# Design review: a nanobody against a Burkholderiales pilus formation protein

The target is a pilus formation protein N-terminal domain-containing protein from Burkholderiales.

Target sequence, possibly a single domain: MNRVLRTNSMRSASFRLGLAMLLCWMSAGMAQAQLQRLFPSGSLKGMASFGSWPDITINCVPYTLGPGVRVLDAEQRVVLTGQLPGLESAVVFLRDASGSVFRVWLVSPKDPSLATVPNAASNCGFGAG

Starting nanobody, numbered sequentially rather than by an antibody scheme: QVQLVESGGGLVQAGGSLRLSCAASGYIRKILVMGWFRQAPGKEREGVAAMPWSFGTPLYADSVKGRFTISRDKGKNTVYLQMDSLKPEDTATYYCAAKVVVGGTNVEVHWGQGTQVTVSS

Computed backbone of the complex, before any changes:
Amino acid sequence: MNRVLRTNSMRSASFRLGLAMLLCWMSAGMAQAQLQRLFPSGSLKGMASFGSWPDITINCVPYTLGPGVRVLDAEQRVVLTGQLPGLESAVVFLRDASGSVFRVWLVSPKDPSLATVPNAASNCGFGAG
Amino acid sequence: QVQLVESGGGLVQAGGSLRLSCAASGYIRKILVMGWFRQAPGKEREGVAAMPWSFGTPLYADSVKGRFTISRDKGKNTVYLQMDSLKPEDTATYYCAAKVVVGGTNVEVHWGQGTQVTVSS
């Protein structure tokens, strides 16, 4: 009497191989999504220091926060404008057409999603003189 | 309006140490960078060290790396230059410089009057 259990064992092995390949494919897709966190076109990265409203400096270049600006922490919560003065963080930021900053994301400097974001201009040295 | 006051210069023997200080005062909206320059007689003024005020790594001239250390006290608006293993070639007038925001996004560079450092052999 042939044990159907041997056939089930072979199909079980084929099912486990098929399931492992599906899990690997899904894991690869999730890893690609984590590596490809996209910021809006025109976003830049830098090291920010918030001054008195509406002042922000990024890489020693002064900018102005726009009146509708949103500052988001790493958990995507809004940081209130009254909490901004004195805050220092790595950021991704976006300017409007006037050059005012209207979006700021507080980020870890080691965040892998930063790899695709260009650096903001830096002015942390002195010129000749 | 913005004033930079240096102190700590003097005469020292080769191999000795000095610590320069520079305090910024007056109407300052934001300090971006403070640093030190020097000028020996008959030479062009050269950068010695720069300290970004919020973030960033201090910058040094190659001739002083490993011997000079720039530091800051944000609460006092003061930058320091610790000068160790001094050489006669370090003899110069040392100037403090500050890059500051004075309004909106307007940036100015201000200079101190200078302090003399003389290193005897």

Every structure and every effect on binding described here comes from computation, not from measurement.

## 1. Ser54 to Tyr and Thr105 to Met

Mutating the nanobody's Ser54 to Tyr in CDR2 and Thr105 to Met in CDR3 gives a poorer predicted binder than the starting design, which remains the reference. Ser54 hydrogen-bonds to target Ser49 and Glu88, whereas tyrosine only rests against them. Thr105 lies against target Pro62 and Tyr63, and methionine keeps only Pro62. Both larger side chains give up an interaction, so either could be responsible.

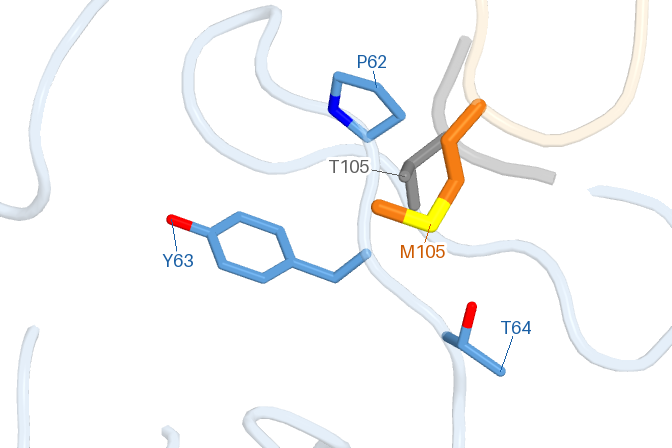
Thr105 to Met beside target Pro62, Tyr63 and Thr64, with the old side chain gray, the new one orange and target residues blue. Each close-up shows one of several predicted models, with close polar atoms joined by dashes; only those that persist from model to model count as bonds in the text.

## 2. Pro52 to Ser

Pro52 to Ser, in CDR2, is predicted to be beneficial, and this variant becomes the reference. Proline and serine both sit against target Cys124, so the contacts do not explain the gain. One possibility is that removing the proline ring lets the loop settle more comfortably while keeping the side chain small.

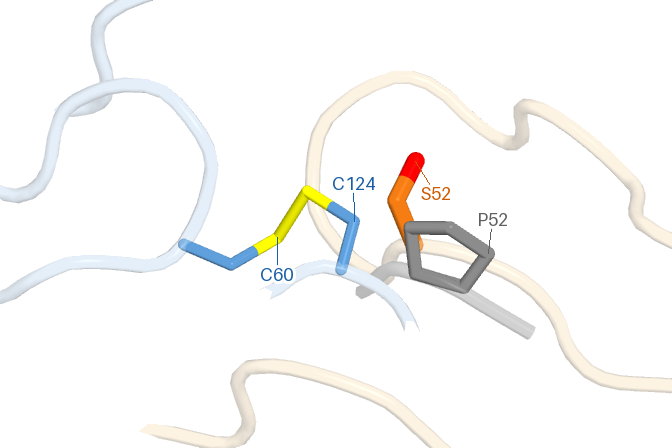
Pro52 to Ser, with target Cys60 and Cys124.

## 3. Arg29 to Leu

With Arg29 mutated to Leu in CDR1, the nanobody is a poorer predicted binder than the reference. Arginine forms a salt bridge with target Asp55, while the shorter, uncharged leucine finds no lasting partner. Binder Ser52 also loses its contact with target Cys124. The missing charge pair is the likeliest cause, and Arg29 stays.

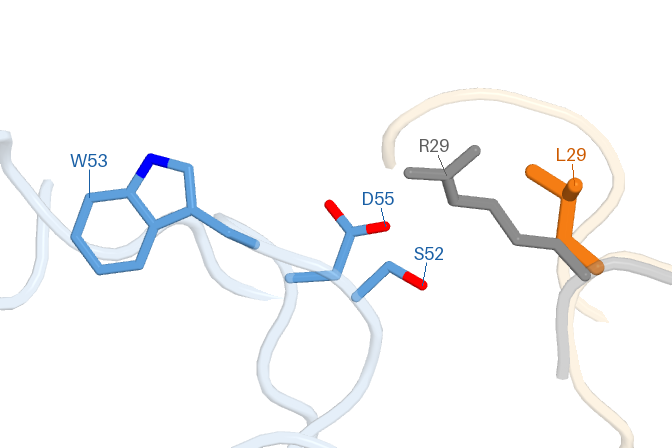
Arg29 to Leu, with target Ser52, Trp53 and Asp55.

## 4. Thr105 to Ala

The CDR3 mutation Thr105 to Ala is predicted to be deleterious and is not kept. Alanine still meets target Pro62 but no longer reaches Tyr63. Removing threonine's hydroxyl and methyl groups probably leaves this ring-lined patch of the target less well fitted.

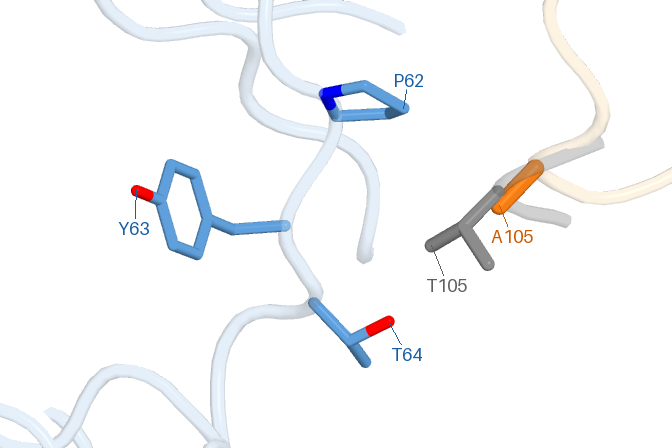
Thr105 to Ala, near target Pro62, Tyr63 and Thr64.

## 5. Lys30 to Ser and Gly103 to Ser

The variant combining Lys30 to Ser in CDR1 with Gly103 to Ser in CDR3 is a better predicted binder, and both mutations enter the reference. Lys30 hydrogen-bonds to target Ser49 and lies along target Thr57; serine merely grazes that threonine. Binder position 103 has no persistent target contact before or after.

The gain therefore comes despite lost contacts, and it cannot be assigned to either mutation alone. It does suggest that the lysine's hydrogen bond is dispensable, perhaps because immobilizing and desolvating a long, charged side chain has its own cost.

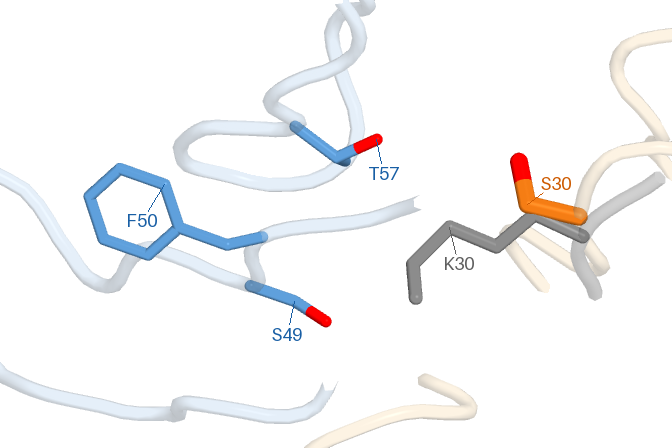
Lys30 to Ser, with target Ser49, Phe50 and Thr57.

## 6. Ser54 to Thr and Gly104 to Gln

Together, Ser54 to Thr in CDR2 and Gly104 to Gln in CDR3 are predicted to be strongly deleterious. In the current reference, Ser54 hydrogen-bonds to target Ser49. Threonine presses against target Ser49 and Glu88 without making that bond, although it too has a hydroxyl. Gly104 has no stable target contact, while glutamine brushes target Pro54, Asp55, Pro62 and Thr64.

Crowding by the added methyl group and loss of glycine's backbone freedom are both plausible causes, and this variant cannot separate them. Neither mutation is kept.

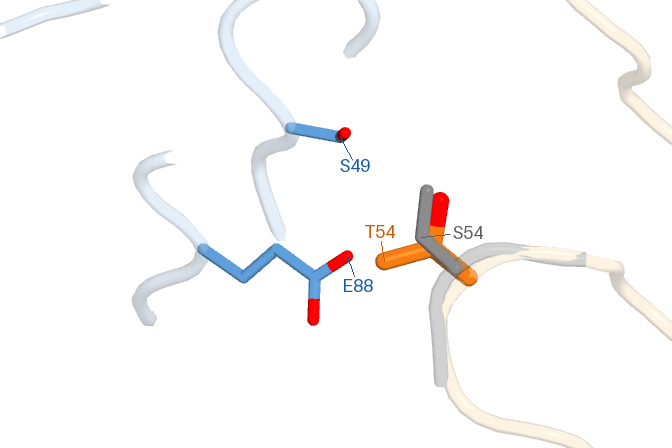
Ser54 to Thr, beside target Ser49 and Glu88.

## 7. Ser54 to Gly

Ser54 to Gly on its own yields a poorer predicted binder, so serine stays. The hydrogen bond to target Ser49 disappears, leaving only faint contact with that residue and Glu88. The change also spreads: binder Leu32 shifts from target Cys60 to Pro62, and binder Ser52 comes away from target Cys124. Glycine may loosen CDR2 enough to disturb the neighboring packing.

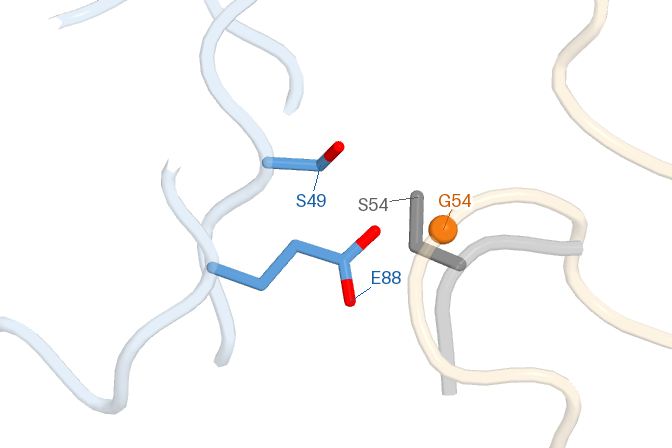
Ser54 to Gly, with target Ser49 and Glu88.

## 8. Thr105 to Arg

Mutating Thr105 to Arg is predicted to be deleterious, and the reference is unchanged. Arginine preserves the packing against target Pro62 and Tyr63, and binder Lys99 gains packing against target Asn123, so the contacts offer no clear reason. A long, charged side chain may simply suit this surface less well than compact threonine. Reaching both target rings is evidently not enough.

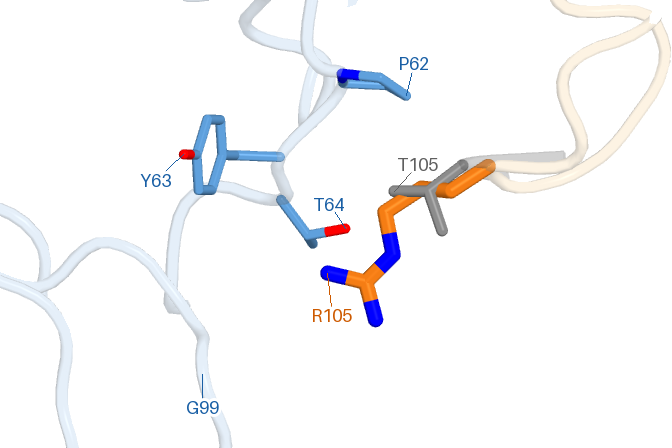
Thr105 to Arg, with target Pro62, Tyr63, Thr64 and Gly99.

## 9. Phe55 to Leu

Phe55 to Leu, in CDR2, makes a poorer predicted binder and is dropped. The phenyl ring spans target Met47, Ala48 and Glu88, but leucine reaches only Met47. Next to it, binder Ser54 switches its hydrogen bond from target Ser49 to Glu88. Since both side chains are hydrophobic, the ring's broad, flat shape is probably what matters on these target strands.

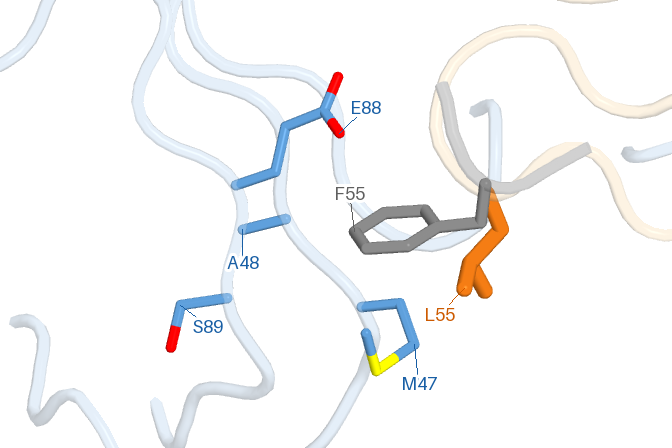
Phe55 to Leu, among target Met47, Ala48, Glu88 and Ser89.

## 10. Met34 to Ile

The variant carrying Met34 to Ile in CDR1 is a much poorer predicted binder. Either residue makes only glancing contact with target Phe126, and the differences appear elsewhere. Binder Arg29 loses its salt bridge to target Asp55, binder Leu32 leaves target Cys60, and binder Thr105 leaves target Tyr63. A new hydrogen bond from binder Ser54 to target Glu88 does not compensate.

This position usually points into a nanobody's core, so a beta-branched replacement may displace the loops it supports. Met34 is retained.

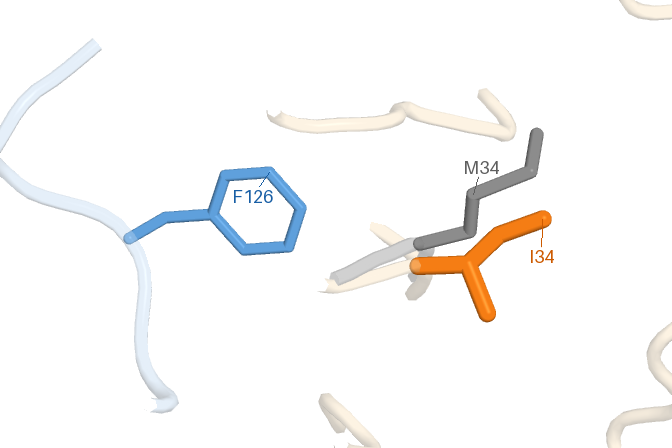
Met34 to Ile, with target Phe126.

## 11. Ser54 to Ala

Ser54 to Ala is predicted to be neutral, and the reference keeps serine. Alanine gives up the hydrogen bond to target Ser49 and only skims that residue and Glu88, so the bond appears to contribute little. Glycine loses the same bond and does worse, which suggests that a small side chain that restrains the backbone matters more than the hydroxyl.

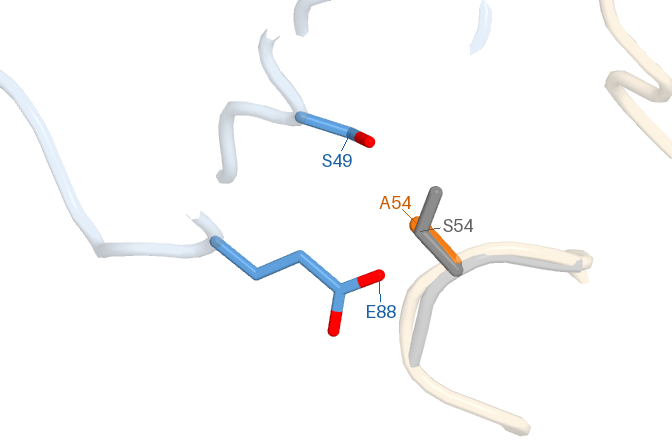
Ser54 to Ala, next to target Ser49 and Glu88.

## 12. Thr57 to Asn

Changing the nanobody's Thr57 to Asn in CDR2 leaves predicted binding about the same. Neither side chain engages the target consistently, so an exchange of small polar residues here plausibly has little to disturb. The mutation is not carried forward.

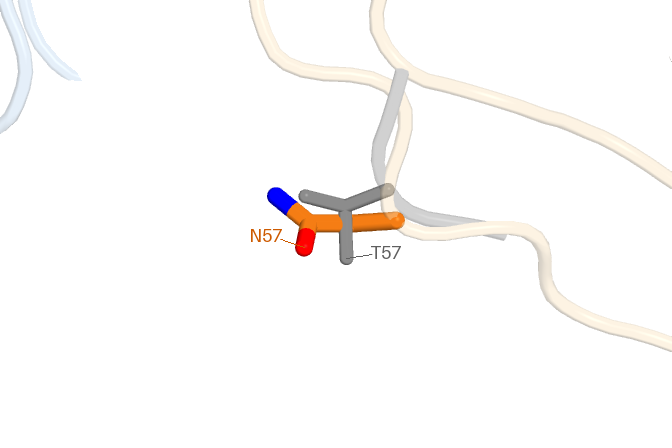
Binder Thr57 to Asn, with no target residue near enough to be drawn.

## 13. Val33 to Leu

Val33 to Leu, in CDR1, is predicted to be highly deleterious, and valine stays. Valine nestles against target Cys60, Cys124 and Phe126. Leucine keeps the latter two but trades Cys60 for Gly125, while binder Ser52 loses its contact with target Cys124. The site seems closely fitted to valine, so that even one more carbon and a different branch point can shift how the partners meet.

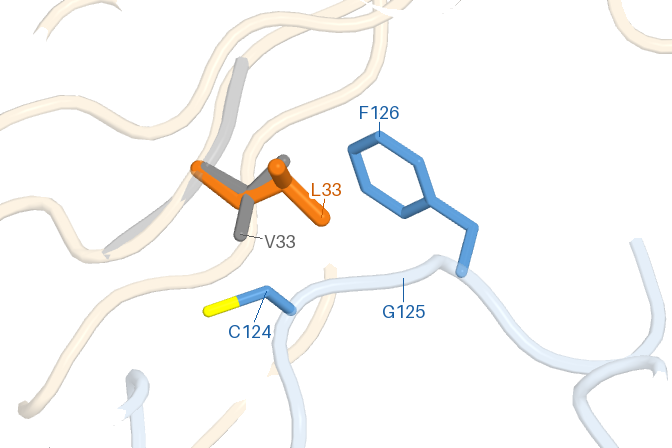
Val33 to Leu, with the old binder overlaid on the new pose beside target Cys124, Gly125 and Phe126.

## 14. Ala97 to Phe

Ala97 to Phe, at the base of CDR3, produces a better predicted binder, which becomes the reference. Both residues contact target Phe126, but the packing around it reorganizes. Binder Leu59 now meets that ring, while binder Val33, Lys99 and Val109 no longer pack against it. An aromatic partner probably seats Phe126 better than alanine's methyl group does, enough to outweigh the contacts given up.

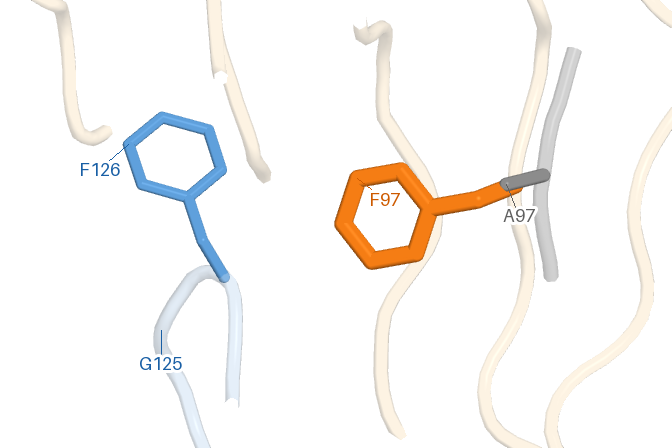
Ala97 to Phe, with target Gly125 and Phe126.

## 15. Ser52 to Leu and Thr105 to Val

Pairing Ser52 to Leu in CDR2 with Thr105 to Val in CDR3 is predicted to be deleterious, and neither is adopted. Leucine still contacts target Cys124, and valine still contacts target Pro62 and Tyr63. Farther away, packing is lost between binder Arg29 and target Asp55, and between binder Leu59 and target Phe126. Leucine's bulk could nudge the pose, or threonine's hydroxyl could matter; the two effects are not separated.

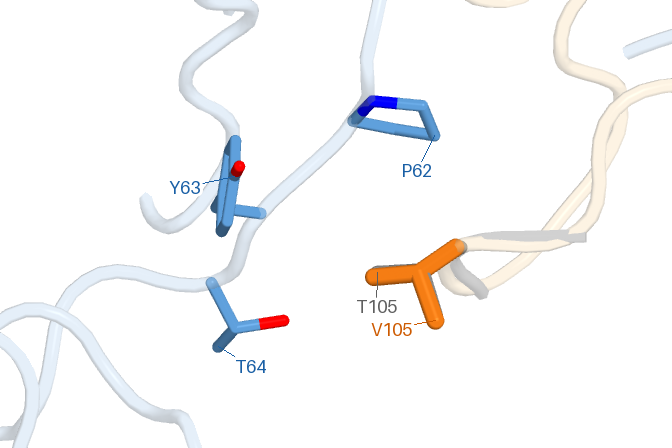
Thr105 to Val, beside target Pro62, Tyr63 and Thr64.

## 16. Ser54 to Glu

With Ser54 mutated to Glu, the nanobody is a poorer predicted binder, and the reference stands. Glutamate leans on target Ser49 without serine's hydrogen bond and brings a negative charge close to target Glu88. Because alanine loses that bond at no apparent cost, charge repulsion or added bulk is the more likely explanation.

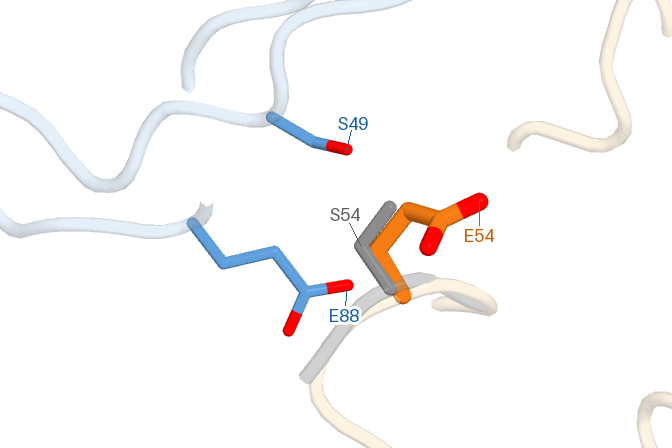
Ser54 to Glu, with target Ser49 and Glu88.

## The resulting design and what the target favors

The best design overall is variant 14, which carries Lys30 to Ser, Pro52 to Ser, Ala97 to Phe and Gly103 to Ser. It is a far better predicted binder than the starting nanobody, and its interface is modelled with confidence.

Final sequence: QVQLVESGGGLVQAGGSLRLSCAASGYIRSILVMGWFRQAPGKEREGVAAMSWSFGTPLYADSVKGRFTISRDKGKNTVYLQMDSLKPEDTATYYCFAKVVVSGTNVEVHWGQGTQVTVSS

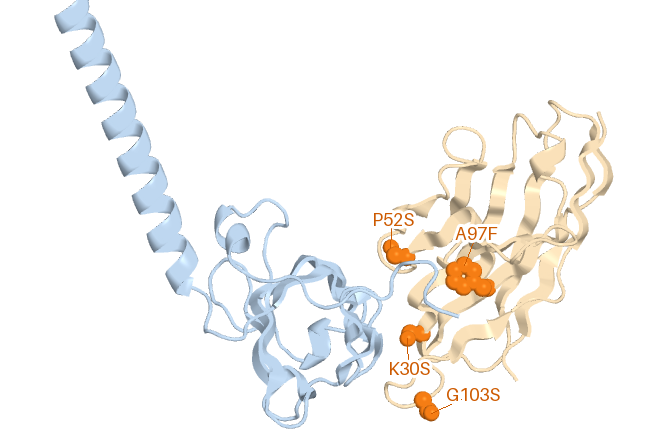
The final complex, with the target pale blue, the binder pale orange and side chains that differ from the start as orange spheres.

The predictions favor a hydrophobic, partly aromatic seat for target Phe126, formed by binder Phe37, Ala50, Leu59 and Phe97. Around target Cys60 and Cys124, they prefer compact binder residues, valine at 33 and serine at 52. They also favor the aromatic binder Phe55 across target Met47, Ala48 and Glu88, and the positive binder Arg29 opposite target Asp55. Against target Pro62 and Tyr63, threonine is the best-supported choice at binder position 105.

Other modelled contacts remain untested by mutation. Binder Lys74 pairs with target Glu88, and binder Lys99 hydrogen-bonds to target Asn123 and the Gly125 backbone. Binder Leu32 covers target Thr57 and Cys60, while binder Val101 and Val107 rest on target Pro62.

At binder position 54, the predictions favor serine or alanine and disfavor glycine or glutamate; tyrosine and threonine appear only in double mutants, both poorer predicted binders. They also argue against seemingly conservative hydrophobic swaps in CDR1: Val33 to Leu and Met34 to Ile each carry a large predicted cost, even though Met34 scarcely meets the target.